An arginine on one of the target's helices meets a serine, a tyrosine and an aspartate of the starting binder all at once, combining hydrogen bonding, packing and a salt bridge in a single residue. The target is an SLH domain-containing protein from Eubacteriales, possibly just one domain of it, and its partner is a 63-residue minibinder. Every structure and every effect on binding described here comes from computational prediction, not from measurement.

Target sequence: MLYEKTTDKTPAPVSPNPFTDTTNPRILKAFALGITQGTSATTFTPNKLINRQECATMLFRTIKAIAPSADYSIAGVPDFPDQKDIDSWAAESTKYMSKLGIIKGDDKGYFMPKATTTGQEASGYGTATREAALLMSVRTYDAI

Starting binder: MKKSKEERLEIFSYAFDVLFEQIDENDEEDKNSSNYTEKEKRILRKTKKNITPDQFYEALKKL

Predicted structure:
């Protein structure tokens, strides 16, 4: 009964639908809330595996949608050892989500934001596993 | 001011919808799973296979 639980305080699904590859009204509501931006101006790309920096950014946007007036300062958060592999659009979210303990890197502090080589891509480096993504969601829920 | 509890939960449920369309349902166990708390391990065990975002959300509310 997912659609029956929608309140009148959330935005309508975005219209006209900008995406050619999904009509899911809950994805379109996530877009209207700024939680997702899709993979291009016209594609959402269902089943494209999310990487860790994308997951961090989506969850960060979710927190901002829920608590827009909170303090999101990342002052004093040091760069990760692999900061150069983190895209500029994910720099704020990866630091914030790590600062709160929602997304934890490896035992050496590496964030592992995405695959940057074909060998890494083949091994699944930087992909958010189902278990890790669900755990990040649990931690985010506890943080709100 | 924060949105109401009901609004926060509904907004978070939309994030679950996005996430569940973009994770690998057949993915292997997270290699860093030794860092999980016992609460987190219990939630992950309850969410194995075929859980919907709405069911995952309801499981979270009961912890």
């Amino acid at each position: 009964m997912l659609y029956e639980k929608t309140t009148d305080k959330t935005p309508a699904p975005v219209s006209p639908n900008p995406f050619t590859d999904t009509t899911n009204p809950r994805i379109l509501k996530a877009f209207a809330l700024g939680i997702t931006q899709g993979t291009s101006a016209t594609t959402f790309t269902p089943n494209k595996l999310i990487n860790r920096q994308e997951c961090a950014t989506m969850l960060f946007r979710t927190i901002k949608a829920i608590a827009p007036s909170a303090d999101y300062s990342i002052a004093g958060v040091p760069d990760f050892p692999d900061q150069k592999d983190i895209d500029s659009w994910a720099a704020e979210s990866t630091k914030y989500m790590s600062k709160l303990g929602i997304i934890k890197g490896d035992d050496k502090g590496y964030f592992m934001p995405k695959a940057t080589t074909t060998g890494q891509e083949a091994s699944g480096y930087g992909t958010a596993t189902r278990e890790a993504a669900l755990l990040m969601s649990v931690r985010t829920y506890d943080a709100i | 001011m924060k949105k109401s509890k009901e609004e926060r939960l509904e907004i978070f449920s939309y994030a679950f919808d996005v996430l569940f369309e973009q994770i690998d349902e057949n993915d292997e166990e997270d290699k860093n799973s030794s860092n999980y708390t016992e609460k987190e391990k219990r939630i992950l065990r309850k969410t194995k296979k075929n859980i919907t975002p709405d069911q995952f959300y309801e499981a979270l509310k009961k912890l």

The binder has three helices. The first lies across a largely hydrophobic target surface that includes Leu33, Phe44, Ile50, Met58 and Ile66, and it also meets that arginine, Arg26. A long loop follows, and the other two helices rest against the target helix carrying Glu131, Leu134 and Tyr141. Each mutant is built on the running best, which to begin with is this design.

Q: What do Q22D, at the end of helix 1, and L44K, in helix 2, do together?

A: They are predicted to destabilize the complex severely. Binder Gln22 originally rests on target Phe44 and shares a backbone hydrogen bond with Ile50, while binder Leu44 covers target Glu131 and Leu134. The mutant cannot be placed reliably, so its contacts are unknown. Putting charges at two packing positions may be costly, but neither mutation can be singled out.

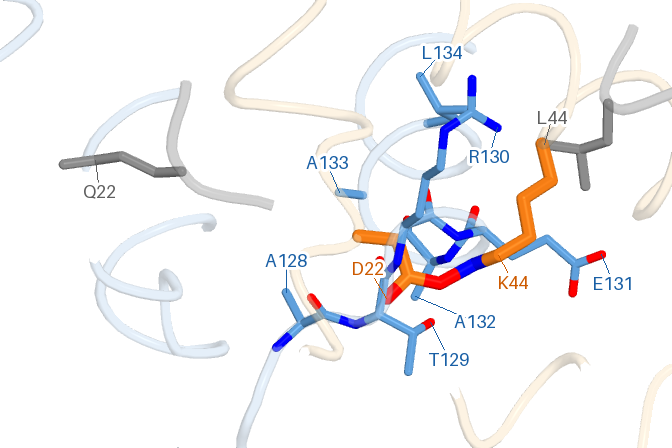
Q22D and L44K laid onto the earlier pose near target Arg130, Glu131 and Leu134, with old side chains gray, new ones orange and target residues blue. In every panel, a dashed line is a polar contact in that particular model; the text goes by what most predictions agree on, which may be fewer bonds.

Q: How about R8H and Y14H in helix 1, with D27T in the long loop?

A: This is a poorer predicted binder, with no dependable pose. In the running best, binder Arg8 leans on target Ile66, and binder Asp27 only grazes target Arg130. Binder Tyr14 spreads across target Thr10, Arg26, Lys29, Ala30 and Leu33. The smaller histidines may cover less of these surfaces.

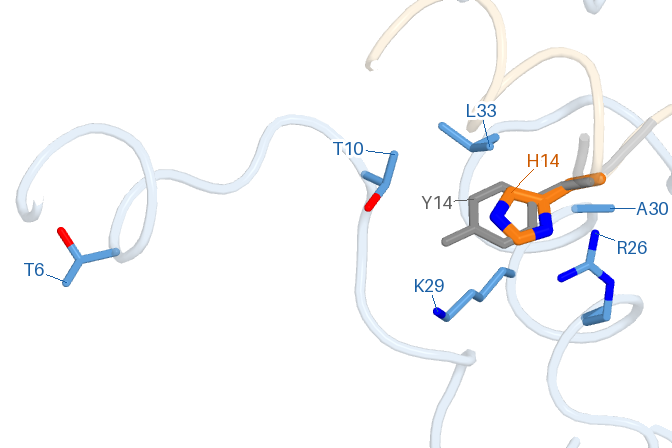
Y14H among target Thr10, Arg26, Lys29, Ala30 and Leu33.

Q: What follows from F12G in helix 1 and K48M in the loop after helix 2?

A: The modelled interface deteriorates, and the pose is again uncertain. Binder Lys48 has no lasting target contact to lose, whereas Phe12 sits among target Thr62, Ser137, Thr140 and Tyr141. Glycine removes that side chain and tends to loosen helices, making it the likelier cause.

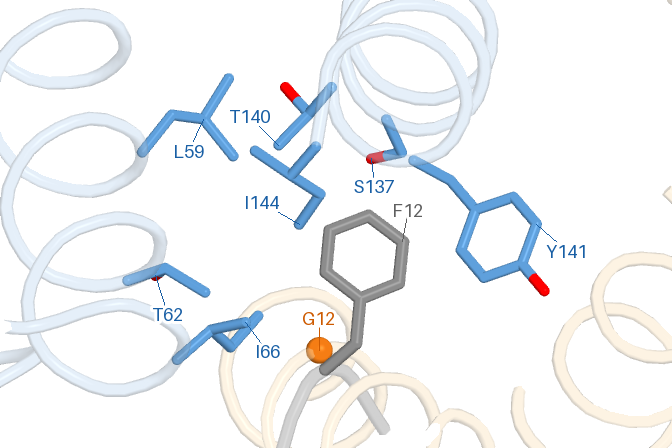
F12G beside target Thr62, Ser137, Thr140 and Tyr141.

Q: And F12M with D17G, both in helix 1?

A: The pair is predicted to bind more tightly and becomes the running best. Binder Met12 keeps the contacts with target Ser137, Thr140 and Tyr141 and trades Thr62 for Ile66, so a flexible hydrophobic chain may suit this patch. Binder Gly17 gives up the salt bridge to target Arg26, and binder Ser13 loses its hydrogen bonds to the same arginine. Better packing might outweigh those losses, though the mutations are not tested separately.

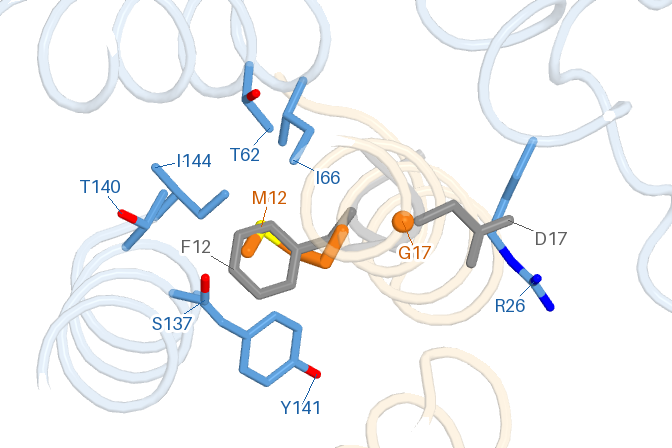
F12M and D17G with target Arg26, Ile66, Ser137 and Tyr141.

Q: What happens when Y14H is paired with the loop mutation D30N?

A: Predicted binding is about the same, so the running best stays. Binder His14 loses the tyrosine's reach to target Thr10 and Leu33 but forms a hydrogen bond to Arg26. Binder Asn30 drops a backbone hydrogen bond to target Glu131, which now bonds to binder Tyr36. The gains and losses may roughly cancel.

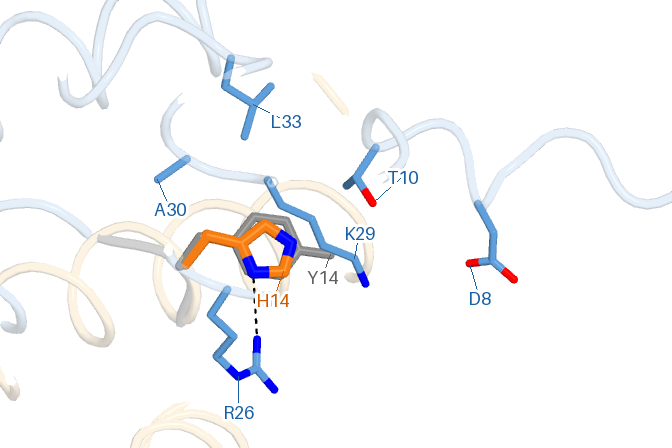
Y14H near target Thr10, Arg26, Lys29 and Leu33.

Q: How does the binder fare with K3Y near its N-terminus and E28K in the long loop?

A: It outperforms the running best in silico, and both mutations carry forward. Binder Tyr3 lies against target Thr10 as well as Ile66, although the lysine's backbone hydrogen bond to Ile66 is gone. Binder Met12 also reaches target Ile144. Binder residue 28 merely brushes target Thr129 before and after, so the aromatic ring offers the more visible explanation, but the charge reversal could contribute.

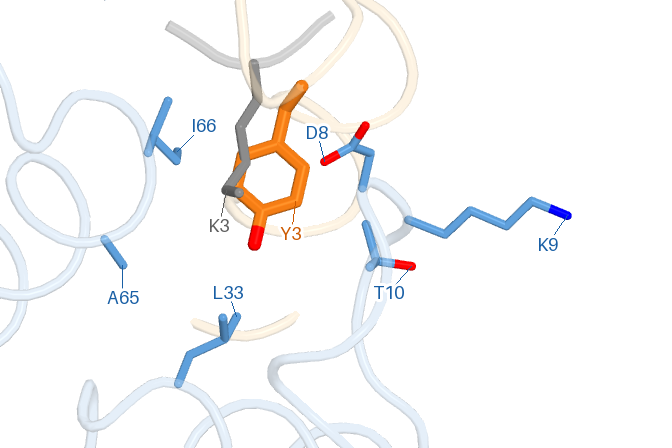
K3Y with target Lys9, Thr10 and Ile66.

Q: What about E6K in helix 1 and I23V just beyond it?

A: The modelled interface holds level, and neither is kept. Binder residue 6 makes no persistent target contact with either charge. Binder Val23 retains target Arg130 and Ala133 and adds Ala128 and Thr129, a reminder that extra neighbours need not bring a predicted gain.

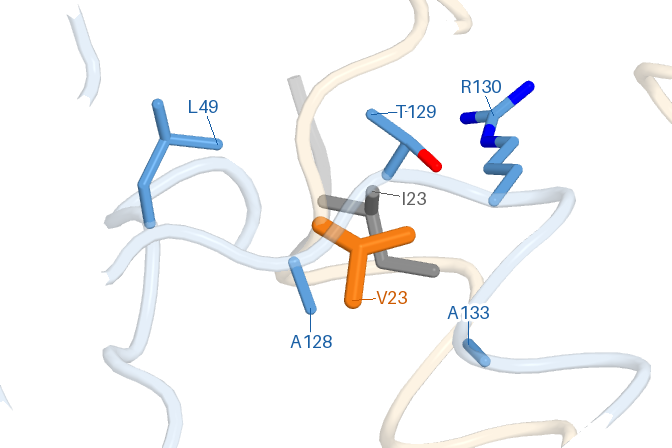
I23V beside target Ala128, Thr129, Arg130 and Ala133.

Q: Where do E7R in helix 1 and D30E in the loop lead?

A: The mutant is predicted to bind more weakly. Binder residue 7 moves from target Thr10 to Asp8. Binder residue 30 leaves target Ala132, hydrogen-bonds to Thr129 and lies against Glu131. Bringing two glutamates together may be unfavorable, but either mutation could be responsible.

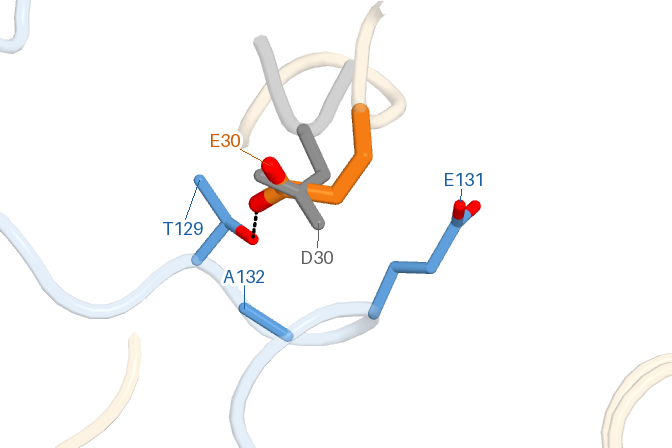
D30E with target Thr129, Glu131 and Ala132.

Q: What comes of combining I23V, K31P and N32E in the long loop?

A: Together they are predicted to stabilize the complex, giving a new running best. Where binder Asn32 only skimmed the surface, Glu32 forms salt bridges with target Arg52 and Arg139 and hydrogen bonds to the backbone of Lys104 and Gly105. Binder Pro31 gains a contact with target Met112 and may stiffen the loop, while binder Val23 again adds target Ala128 and Thr129. A carboxylate between arginines is an attractive explanation, especially as I23V made no difference alongside E6K, but the gain belongs to the trio.

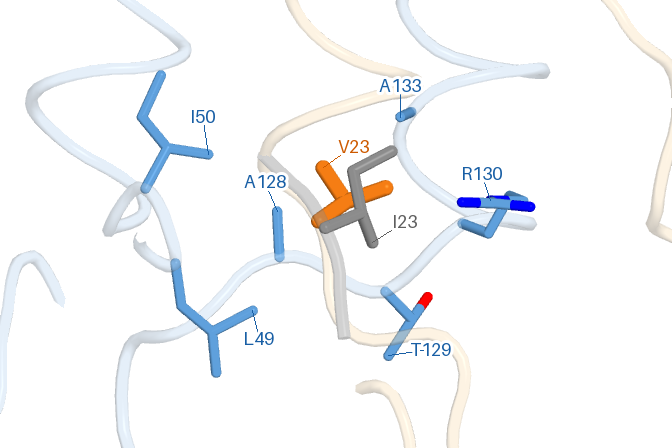
I23V among target Leu49, Ala128, Thr129 and Arg130.

Q: What is the effect of Y3L with Q22R?

A: Predicted binding hardly moves, and the running best stands. Near the binder's N-terminus, Leu3 keeps target Lys9 and Ile66 but loses Thr10. Binder Arg22 holds on to target Phe44 and Ile50 and adds Lys48, while giving up a hydrogen bond to the backbone of Thr45.

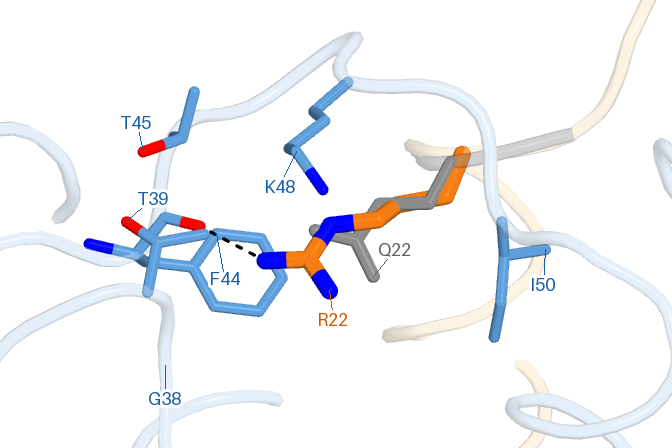
Q22R near target Phe44, Thr45, Lys48 and Ile50.

Q: And Q22K on its own?

A: It makes a better predicted binder and joins the running best. Like the glutamine, binder Lys22 lies against target Phe44 and Ile50 and hydrogen-bonds to the backbone of Phe44 and Thr45. These unchanged contacts do not explain the gain. One possibility is that a compact positive tip suits the backbone carbonyls better than an amide, an acid or arginine's broad head.

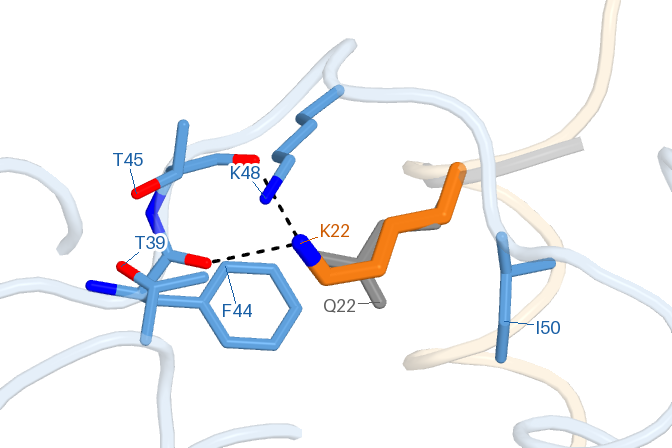
Q22K beside target Thr39, Phe44, Thr45 and Ile50.

Q: How do Y14Q and L19V in helix 1 play out with D54N in helix 3?

A: The modelled interface deteriorates sharply, and the binder shifts position. Binder Gln14 only grazes target Arg26 and Lys29, leaving the tyrosine's broad patch. Binder Val19 keeps target Ile50 and Met58 but falls short of Cys55 and Ala133. Binder Asn54 loses the aspartate's salt bridge to target Arg26. Loosening several anchors at once probably accounts for the size of the drop.

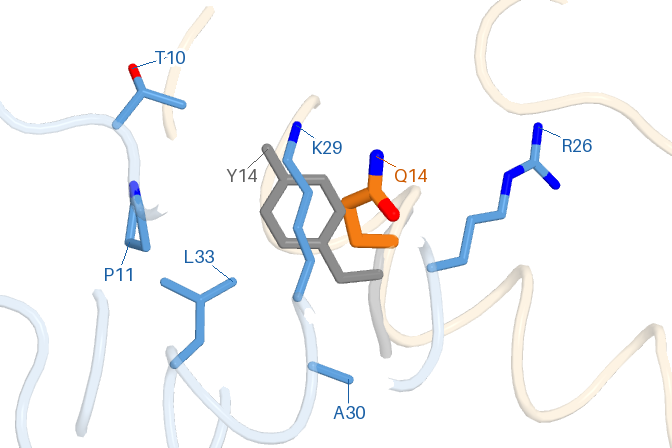
Y14Q with target Thr10, Arg26, Lys29 and Leu33.

Q: What do the loop mutations E25K and N35Y bring?

A: The result is roughly a tie in silico, so neither is adopted. Binder Lys25 replaces a salt bridge to target Arg130 with packing and a backbone hydrogen bond. Binder Tyr35 stays against target Lys104, but its hydrogen bonds move from Lys104 and Gly105 to the backbone of Asp106 and Asp107. Binder Asp30 also comes close to the like-charged target Glu131, which may offset any benefit.

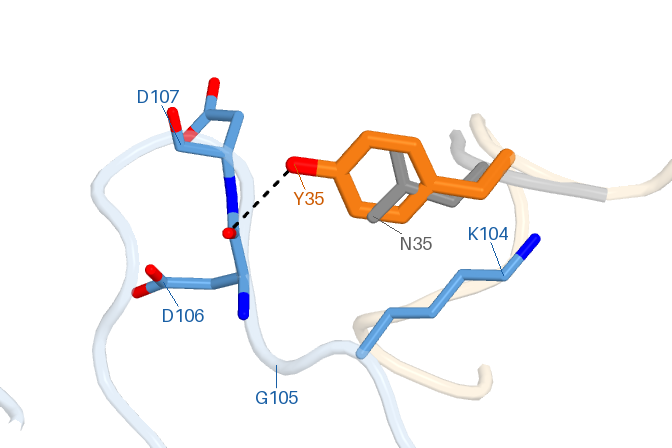
N35Y along target Lys104, Gly105, Asp106 and Asp107.

Q: What does S13G alone do in the middle of helix 1?

A: It underperforms in silico. Binder residue 13 has only glancing contact with target Arg26 either way, so local contacts offer little explanation. Farther off, binder Asn35 and Tyr36 lose hydrogen bonds to target Lys104 and Glu131, respectively, while other contacts appear. A second glycine one turn from binder Gly17 may make the helix too flexible.

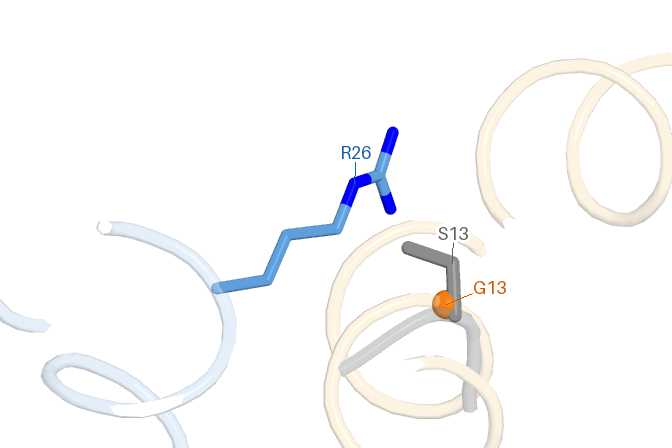
S13G next to target Arg26.

Q: How about G17A in helix 1 with D54E in helix 3?

A: Predicted binding is essentially unchanged, as is the running best. Binder Ala17 now rests its methyl group on target Arg26, and binder Glu54 preserves the salt bridge to that arginine. Binder Ser13 also regains a hydrogen bond there, yet this fuller enclosure brings no clear advantage.

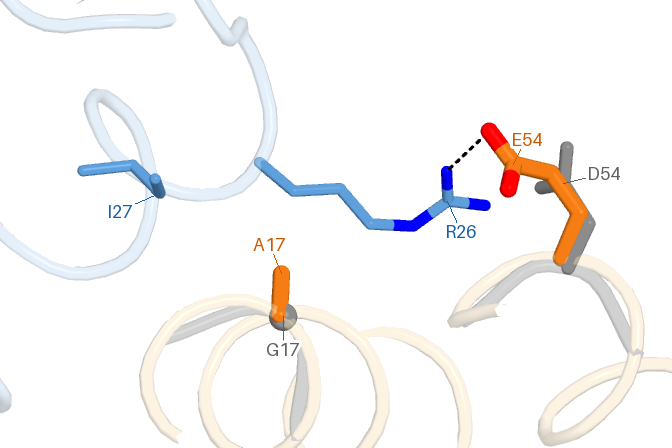
D54E and G17A with target Arg26 and Ile27.

Q: What happens with L19W in helix 1 and Y36H in the loop?

A: They yield a poorer predicted binder. Binder Trp19 keeps the leucine's neighbours and extends to target Leu59, Met136 and Ser137, but binder Met12 and Ala15 lose touch with target Ile144 and Thr62, respectively. The large ring may be wedging the helix away. Binder His36 stays on target Leu135 but lacks the hydrogen bond to Glu131, which could also matter.

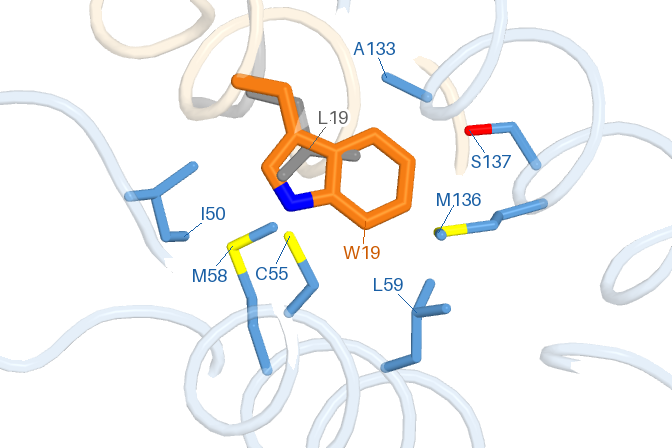
L19W among target Ile50, Met58, Leu59, Ala133 and Met136.

Q: What is the outcome of K5F and A15W, both in helix 1?

A: This mutant is predicted to bind far more weakly. Binder Phe5 settles on target Tyr141, which the lysine hardly reached. Binder Trp15 expands from the alanine's contact with target Thr62 to Ile35, Met58, Leu59, Met136 and Ser137. Added contacts alone do not explain the drop, but tryptophan may be too bulky for a spot where the helix runs close to the target.

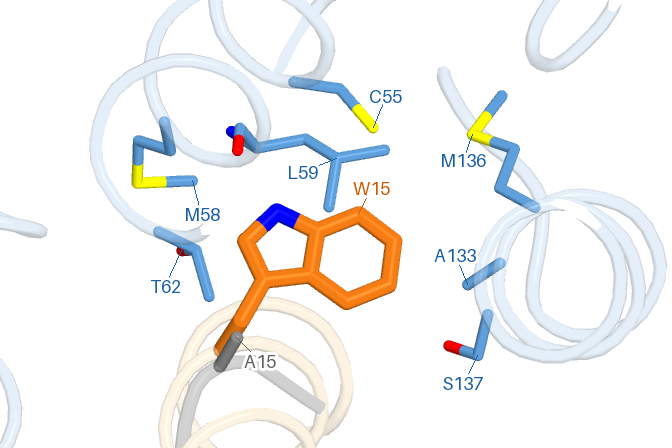
A15W among target Met58, Leu59, Thr62, Met136 and Ser137.

Q: What does pairing G17A with E25K do?

A: The modelled interface improves, and the mutant becomes the running best. Binder Ala17 again sits against target Arg26, with binder Ser13 hydrogen-bonding to the arginine. Binder Lys25 lies along target Arg130 in place of the glutamate's salt bridge. Alanine may steady the helix, but each mutation has already appeared in a neutral pair. The benefit seems to depend on the combination, and the contacts do not show why.

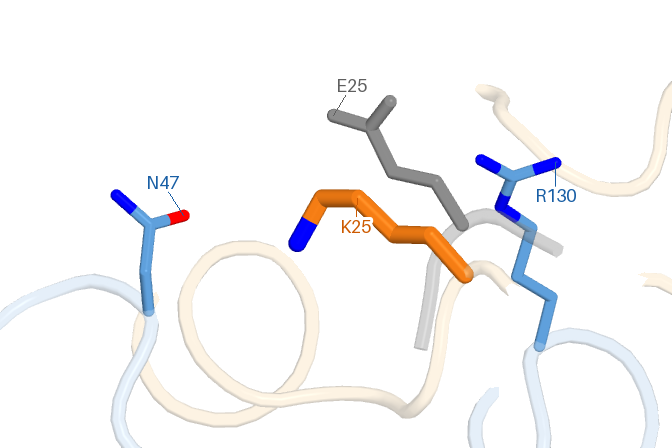
E25K near target Asn47 and Arg130.

That mutant is the best design overall, and a far better predicted binder than the start. Relative to the starting sequence, it carries K3Y, F12M, D17A, Q22K, I23V, E25K, E28K, K31P and N32E.

Final binder: MKYSKEERLEIMSYAFAVLFEKVDKNDKEDPESSNYTEKEKRILRKTKKNITPDQFYEALKKL

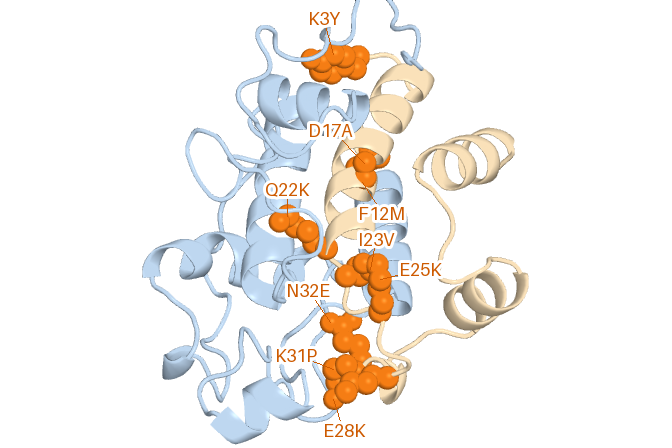
The whole final complex, with the target pale blue, the binder pale orange and side chains that differ from the start as orange spheres.

So what does this target want? The predictions favor a binder whose first helix carries closely fitted side chains: methionine at 12 against target Tyr141 and Ile144, a small alanine at 15 against target Thr62, and leucine at 19 against target Ile50 and Met58. Binder position 14 appears to suit a ring, with tyrosine retained and histidine tolerated in one setting. Lysine at binder position 22, bonded to the target backbone at Phe44 and Thr45, is the only gain traced to a single mutation.

Around that core, the favored designs have tyrosine at 3 near target Ile66, and a loop with Pro31 and Glu32 that presents an acid to target Arg52 and Arg139. They surround target Arg26 with serine at 13, alanine at 17 and an acid at 54. Most of these preferences are inferred from combined mutations. The predictions argue against glycine at binder position 13 and, less directly, against glycine at 12, tryptophan at 15 or 19, trimming 14 and 19 together, and pairing an acid at 22 with a lysine at 44.